# Designing a nanobody against a Deinococcus M67 family peptidase

Target, an M67 family peptidase from Deinococcus: MRDNLWTHALRESPHECVGALGGTWQGQEGHVVTFYPFQNVSPTPETQYLAHPGHFLRALKAMRAEGLELAALYHSHPHGPGQPSLTDTRLAEYPVPYIIADLKSRLLHAYLLPTGERVRLIEAE

Starting nanobody, numbered sequentially along the chain: QVKLEESGGGLVQAGRSLRLSCAASEHTYGVNFMGWFRQAPGKERESVAVIYLRSDYTSYADSVKGRFTISRDNAKKTLYLQMNSLKPEDTAVYYCAAFSIGRAFRASWGQGTQVTVSS

Predicted complex (target, then binder):
Amino acid sequence: MRDNLWTHALRESPHECVGALGGTWQGQEGHVVTFYPFQNVSPTPETQYLAHPGHFLRALKAMRAEGLELAALYHSHPHGPGQPSLTDTRLAEYPVPYIIADLKSRLLHAYLLPTGERVRLIEAE
Amino acid sequence: QVKLEESGGGLVQAGRSLRLSCAASEHTYGVNFMGWFRQAPGKERESVAVIYLRSDYTSYADSVKGRFTISRDNAKKTLYLQMNSLKPEDTAVYYCAAFSIGRAFRASWGQGTQVTVSS
């Protein structure tokens, strides 16, 4: 799972990548099962992301067909930092964690937005 | 839950145009994107065109790209599908849908409107 996310982020650099993680929830804990890469359709993809809506819809339908839910959204920062930008925070609209793949530090960070609270996701077996 | 009502379908000759409308019963707060879908007899329902409500970014099926245009009027709470250069292959029931994305996503569907394109 993590290797697939990093492969996607590195392939898209210097553009931001974007995608979704599907899984299950136990209370407030998200358990990641699947990975869905999307095309970034932002007009400024080096510093912003926008998920291709057809790709996003197909992923949501696939999750439903497999009995899964949206566990997280992910995107990359090709040049860091690992924290959400003001734009990431302002444009956050989905009630799931946001994962940032920081290519400079090679670390993954997960946040609730807009609060900026750090969270943990658990990869399911 | 948003209620959706389609209109503008009918019988039309190939090469002509139709404009479909989808009226939302209330404001689309919490809806992340809307779209038009179609289902021909004996086939699965397929995506035709989708629009993000926040950014207005649009995406089209390859079979309609360049001929169909999705648009919306926030003041009227109405989604449109302009269908130009219609072909017999466009014959289907057309559905409007609204999607709210959370942990589970929610879809609201209209009743559908028939479009029949004769040669």

All structures and effects on binding come from computation, and none has been measured in the laboratory.

## Candidate 1: Y52F/S59N

Y52F/S59N, in CDR2, is predicted to impair binding severely. In the starting design, binder Y52 lies against target L50, A51 and P53 and hydrogen-bonds to the A51 backbone, while binder S59 touches P53. Phenylalanine lacks tyrosine's hydroxyl, and asparagine is bulkier than serine. No reliable pose emerges, and either replacement could be responsible.

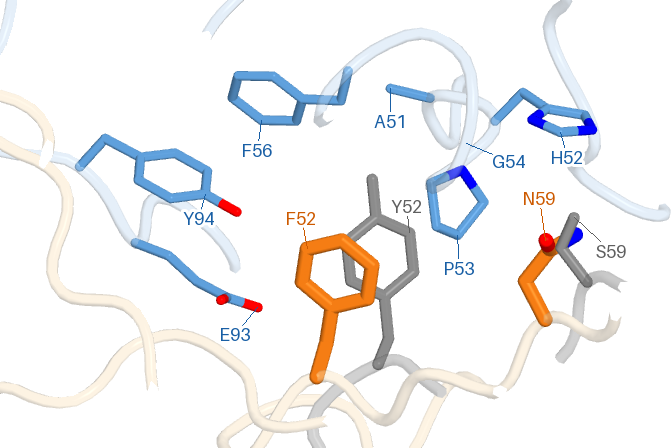
Y52F/S59N near target A51, H52 and P53, with old side chains gray, new ones orange and target residues blue. Here and below, any dashes link polar atoms that lie close in one sampled model; the text follows the consensus of the predictions, so the two can differ.

## Candidate 2: Y57R/G102L

Predicted affinity falls sharply with Y57R/G102L. Binder Y57, in CDR2, covers a nonpolar patch of target V41, L50 and P53, where a charged arginine may fit poorly. Binder G102, in CDR3, only grazes target L70 and P95, but leucine could crowd the loop. The pose is too uncertain to test either explanation.

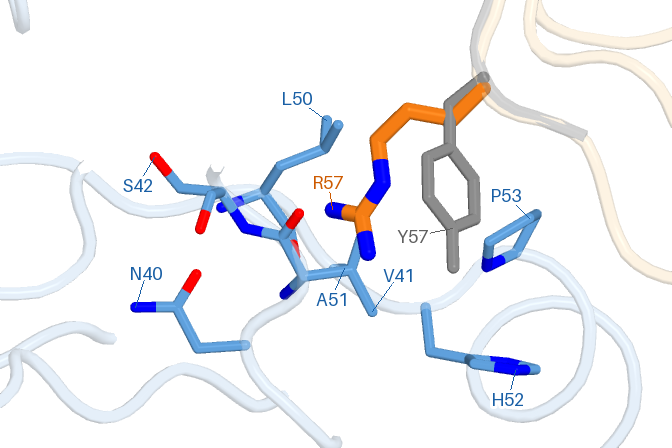
Y57R, overlaid on the earlier pose, near target V41, L50 and P53.

## Candidate 3: Y52L

Y52L alone is expected to give a much weaker binder. Leucine still reaches target L50 and P53 but loses both the packing and the hydrogen bond with A51. Binder F33 and V50 gain contacts with target F56 and L57, respectively, while framework F37 loses L57. These gains apparently do not make up for the losses.

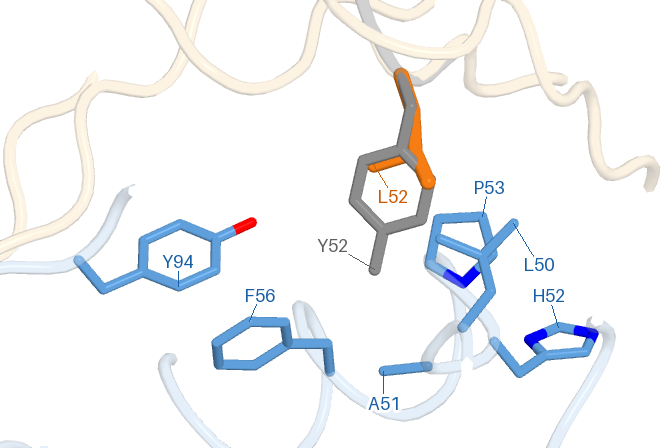
Y52L beside target L50, A51 and P53.

## Candidate 4: A107V

With A107V, predicted affinity increases. Binder A107, in CDR3, only brushes target R64, and valine makes no lasting contact with the target, so the contacts do not explain the gain. This candidate becomes the working design.

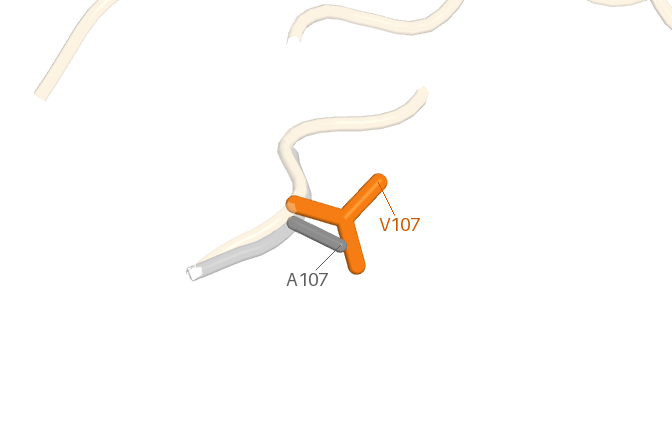
A107V, with no target residue close enough to be drawn.

## Candidate 5: F105P

F105P is predicted to be very damaging. Binder F105, in CDR3, rests on L60, K61 and R64 of a target helix, and its backbone hydrogen-bonds to R64. Proline touches only L60 and L70. The pose shifts, and although some new contacts form, CDR1 residue N32 loses its hydrogen bond to target E93. A small, rigid proline probably cannot cover the helix as the aromatic ring does.

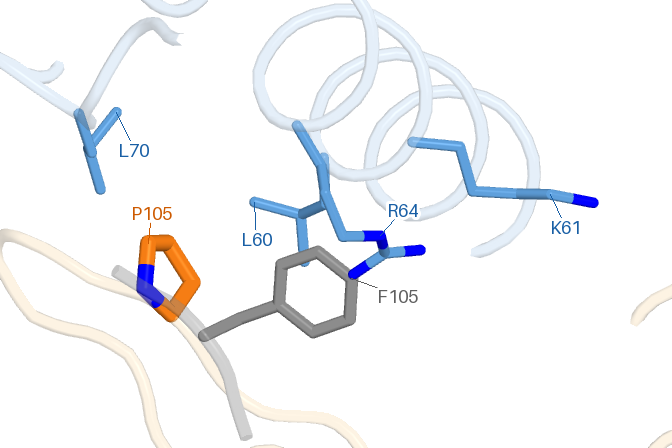
F105P among target L60, K61, R64 and L70.

## Candidate 6: R54S/R103W

R54S/R103W greatly decreases predicted affinity. Binder R54, in CDR2, hydrogen-bonds to the backbone of target R90, L91 and A92. Binder R103, in CDR3, lies against target W25 and E69, hydrogen-bonds to Q28 and the G27 backbone, and pairs backbone to backbone with L70. Neither serine nor tryptophan offers arginine's reach and multiple donors, which may explain why no dependable pose is found.

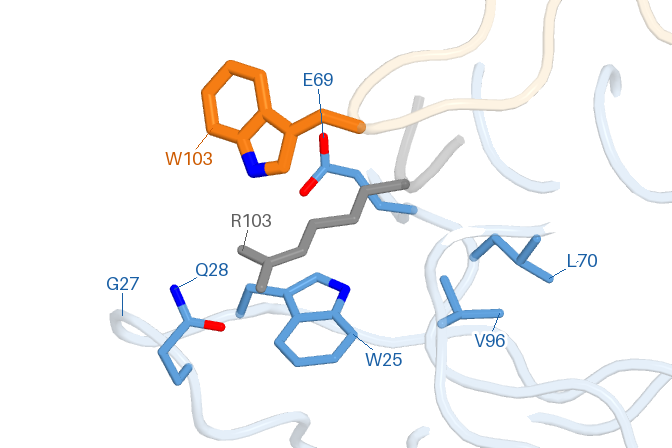
R103W, overlaid on the earlier pose, near target W25, G27, Q28 and L70.

## Candidate 7: F33W/S55K/Y57T/F105Y

F33W/S55K/Y57T/F105Y is expected to be a far weaker binder. The nanobody settles differently. Its W33, in CDR1, leaves target L57 for V41, L50 and P53, the patch that binder Y57 had covered. Binder T57 meets target P43 and L50, and K55 remains peripheral. Binder Y105 touches target L57 and L60, giving up K61 and R64, and binder Y52 loses its hydrogen bond to A51. The cost cannot be assigned to one replacement.

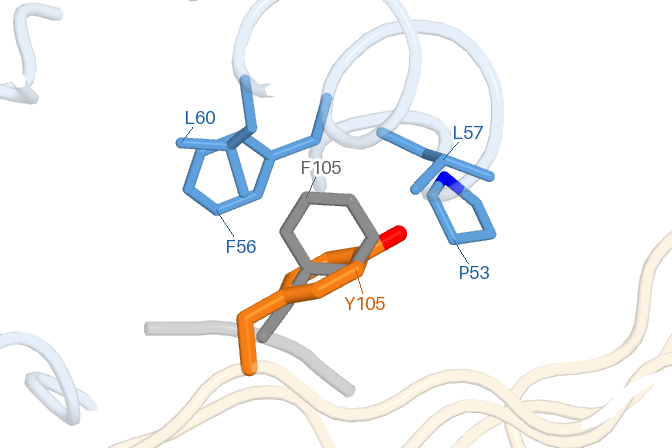
F105Y near target F56, L57 and L60, with the old binder overlaid on the new pose.

## Candidate 8: Y57F/R103E

Y57F/R103E brings a steep fall in predicted affinity, and no trustworthy pose. Phenylalanine keeps the ring that covers target V41, L50 and P53. Glutamate is the more drastic change, removing binder R103's side-chain donors and bringing negative charge near target E69. It is the likelier cause, although this pair cannot establish that.

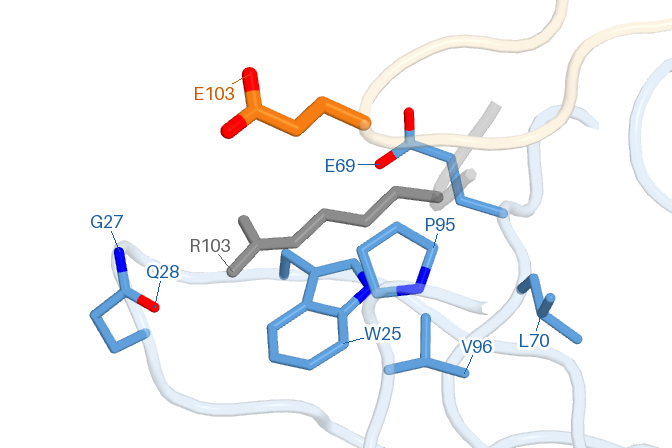
R103E, overlaid on the earlier pose, near target W25, G27, Q28 and E69.

## Candidate 9: Y52F/Y57K

Replacing both CDR2 tyrosines, in Y52F/Y57K, is predicted to impair binding greatly. Both normally lie against target L50 and P53. The pair removes a hydroxyl near target A51 and exchanges a broad ring for a flexible, charged chain. Either could unsettle this patch, but the model yields no credible pose to inspect.

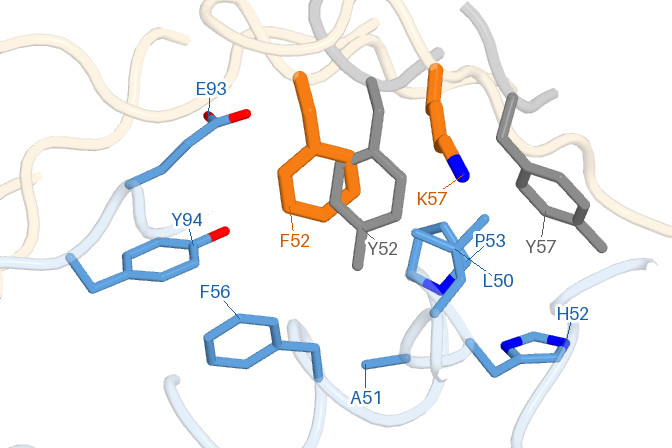
Y52F/Y57K near target L50, A51 and P53.

## Candidate 10: Y52I/A104R

Y52I/A104R is predicted to be advantageous. Binder A104, in CDR3, scarcely reaches target E69, whereas arginine lies against it and forms a salt bridge, taking over the packing from binder R103. Binder I52 keeps target L50 and P53 but loses A51, and the surrounding contacts rearrange much as they did with leucine.

Since Y52L was unfavorable, the salt bridge is a plausible source of the gain, though neither replacement is tested alone. Both enter the working design.

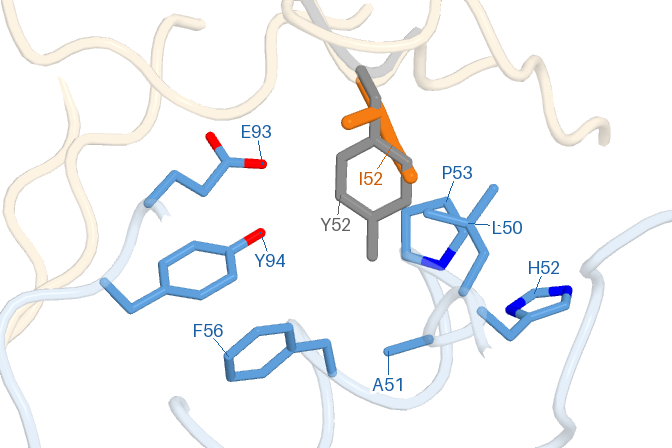
Y52I beside target L50, A51, P53 and F56.

## Candidate 11: R54Y

Predicted affinity drops dramatically with R54Y, and the pose becomes uncertain. This single replacement shows that the model depends on binder R54. Its guanidinium group can donate hydrogen bonds to several backbone carbonyls, here at target R90, L91 and A92, which tyrosine's lone hydroxyl probably cannot reproduce.

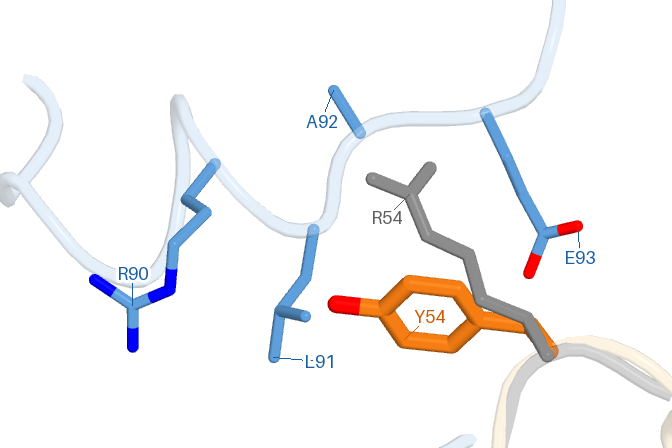
R54Y, overlaid on the earlier pose, beside target R90, L91, A92 and E93.

## Candidate 12: F105P

On this working design, F105P is predicted to be highly damaging. Proline keeps only target L60, losing K61 and both interactions with R64, and binder R54 loses its hydrogen bond to target A92. The salt bridge from binder R104 apparently cannot compensate for reduced coverage of the helix.

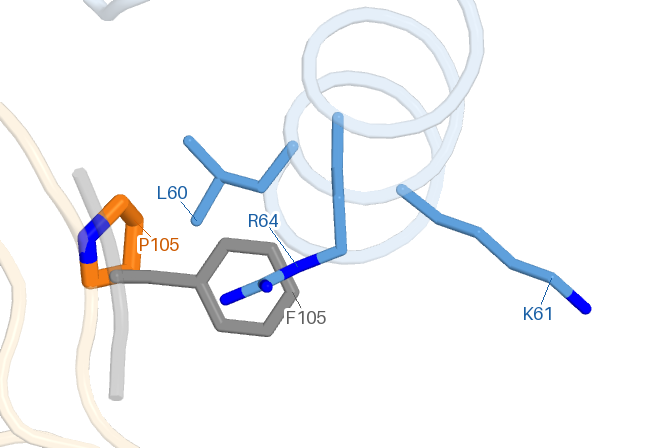
F105P beside target L60, K61 and R64.

## Candidate 13: I52W/R54W/Y57V/F105Y

I52W/R54W/Y57V/F105Y lowers predicted affinity substantially. Binder W52 regains a hydrogen bond to the target A51 backbone and meets P53 and F56. However, binder W54 lies on target L50 and E93 without any of arginine's backbone hydrogen bonds. Binder V57 no longer reaches target V41, and Y105 loses target K61. Given the R54Y result, losing the arginine is a likely contributor.

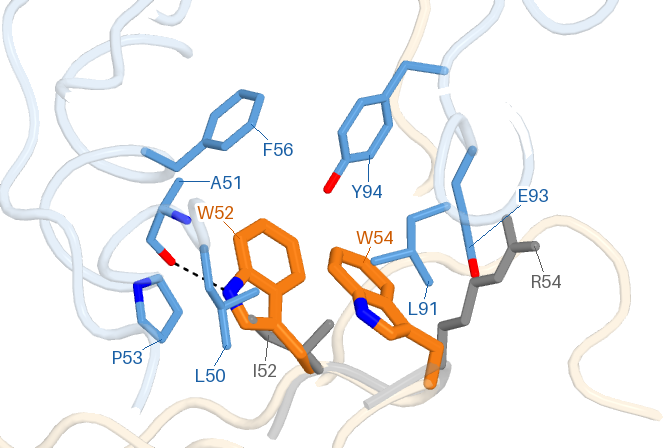
I52W/R54W near target L50, A51, F56, L91 and E93.

## Candidate 14: R54E/S55F/R103I/F105D

A much weaker binder is expected from R54E/S55F/R103I/F105D, for which no reliable pose is obtained. Binder arginines 54 and 103 give way to side chains that cannot donate hydrogen bonds to the target backbone. Aspartate removes the ring resting on target L60, K61 and R64, while F55 adds bulk near target L50. Several anchors change together, so their effects are inseparable.

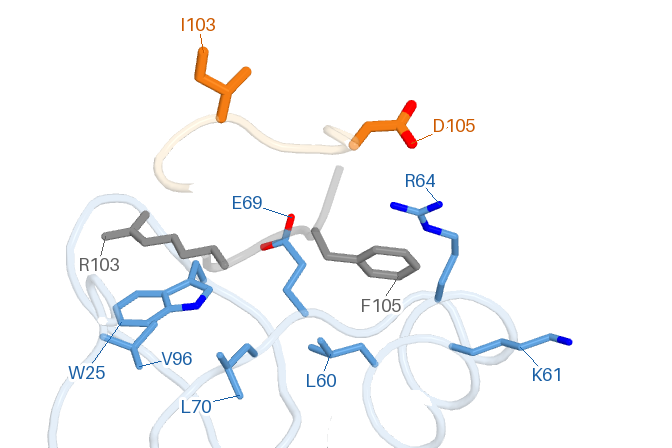
R103I/F105D, overlaid on the earlier pose, near target W25, L60, K61 and R64.

## Candidate 15: I52W/F99I/I101V/R103T

For I52W/F99I/I101V/R103T, predicted affinity decreases sharply. In the working design's CDR3, F99 covers target L57, I101 sits among target F56, L60 and Y94, and R103 extends along target W25. All three become smaller as binder position 52 grows. Poorer filling of the nonpolar surface is a possible cause, but the pose is too doubtful to confirm it.

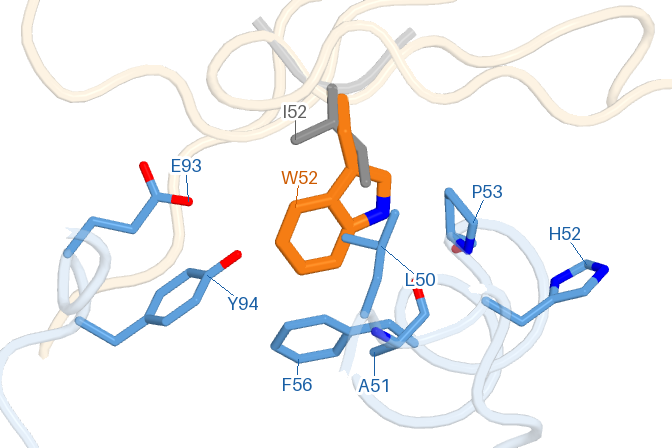
I52W near target L50, A51, P53 and F56.

## Candidate 16: T28L/F33I/I52Y/T58A

Predicted affinity rises with T28L/F33I/I52Y/T58A. The restored binder Y52 recovers its packing and hydrogen bond with target A51, now alongside the salt bridge from binder R104. Binder I33 keeps target P53 and L57 but releases F56, and binder positions 28 and 58 make no steady target contact before or after. Elsewhere, binder S59 gains target H52, while binder R54 loses A92 and E93.

The tyrosine's return plausibly helps, although its share is not isolated. All four replacements pass into the working design.

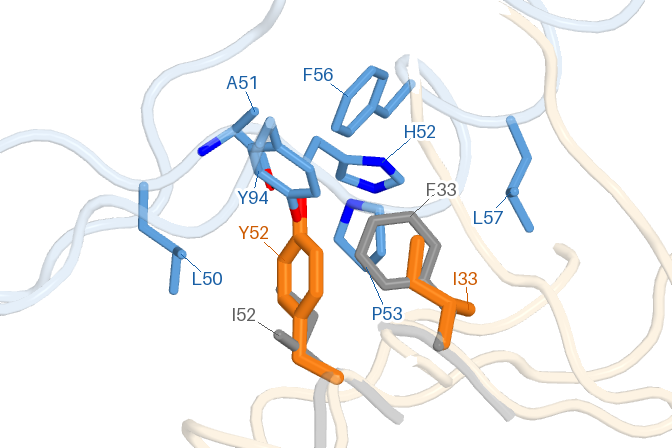
I52Y/F33I near target A51, P53, F56 and L57.

## Candidate 17: F105P

In this background, F105P is predicted to impair binding, though less severely than before. Proline again holds target L60 while losing K61 and R64. The same losses accompany an unfavorable prediction in three backgrounds, which supports a role for phenylalanine in spanning the helix.

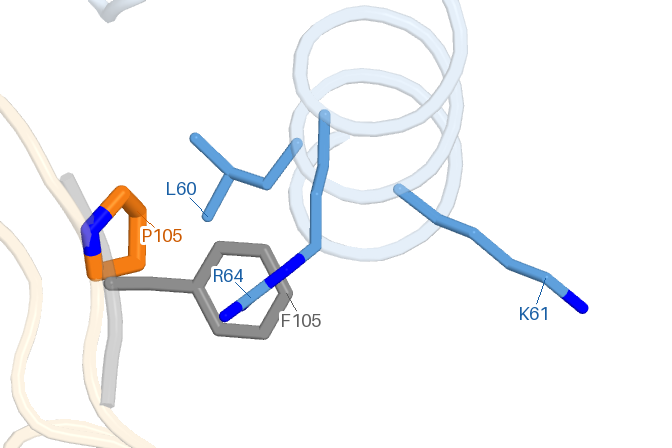
F105P next to target L60, K61 and R64.

## Candidate 18: S59R

S59R decreases predicted affinity. Arginine touches the same target residues as serine, H52 and P53, and binder V50 loses its contact with target L57. The larger side chain may disturb nearby packing without finding a partner for its charge.

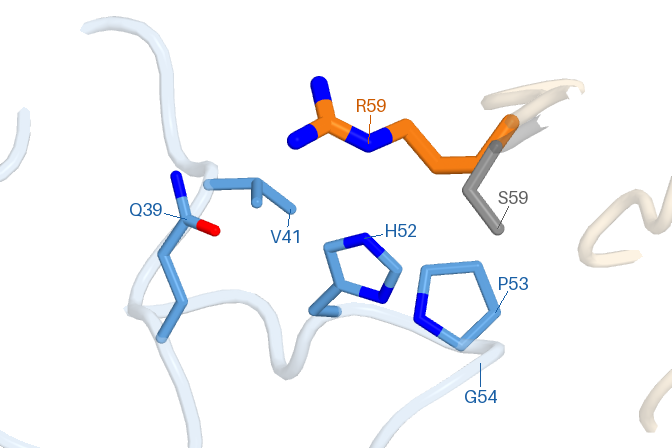
S59R near target V41, H52 and P53.

## The final design

Candidate 16 is the best overall. It carries T28L, F33I, T58A, A104R and A107V relative to the start, and is predicted to bind far more strongly, with a confidently modelled interface.

Final sequence: QVKLEESGGGLVQAGRSLRLSCAASEHLYGVNIMGWFRQAPGKERESVAVIYLRSDYASYADSVKGRFTISRDNAKKTLYLQMNSLKPEDTAVYYCAAFSIGRRFRVSWGQGTQVTVSS

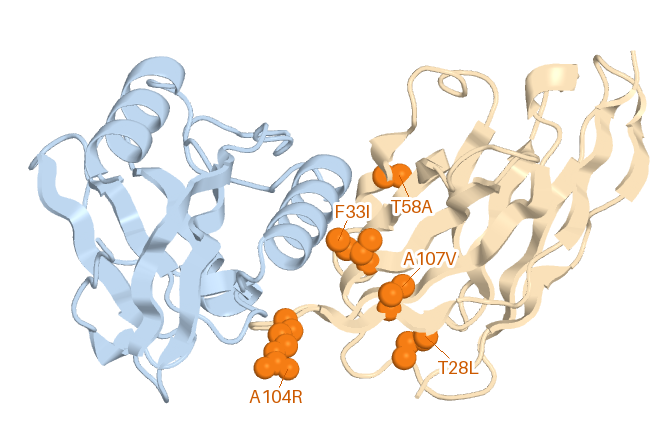
The final complex, with the target pale blue, the binder pale orange and side chains that differ from the start as orange spheres.

## What this target wants from a binder

The predictions favor nonpolar coverage of the target's helix from P53 to R64 and the neighboring loops. Binder I33, V50 and F99 meet target L57, I101 sits among target F56, L60 and Y94, and F105 spans target L60, K61 and R64. Tyrosines at binder positions 52 and 57 cover target L50 and P53, with Y52 also hydrogen-bonding to the A51 backbone. Isoleucine at 52 can be accommodated, at least alongside R104.

Around this core, the favored design places three arginines: R54 at the target's R90 and L91 backbone, R103 along target W25 and G27, and R104 opposite target E69. Binder N32 adds a hydrogen bond to target E93, and a small serine suits binder position 59.

The clearest replacements to avoid, each tested alone, are Y52L, R54Y, S59R and F105P. Every candidate that replaces binder Y57 or R103 is also predicted to bind far more weakly, but each carries other changes, so the case for keeping those two is less direct.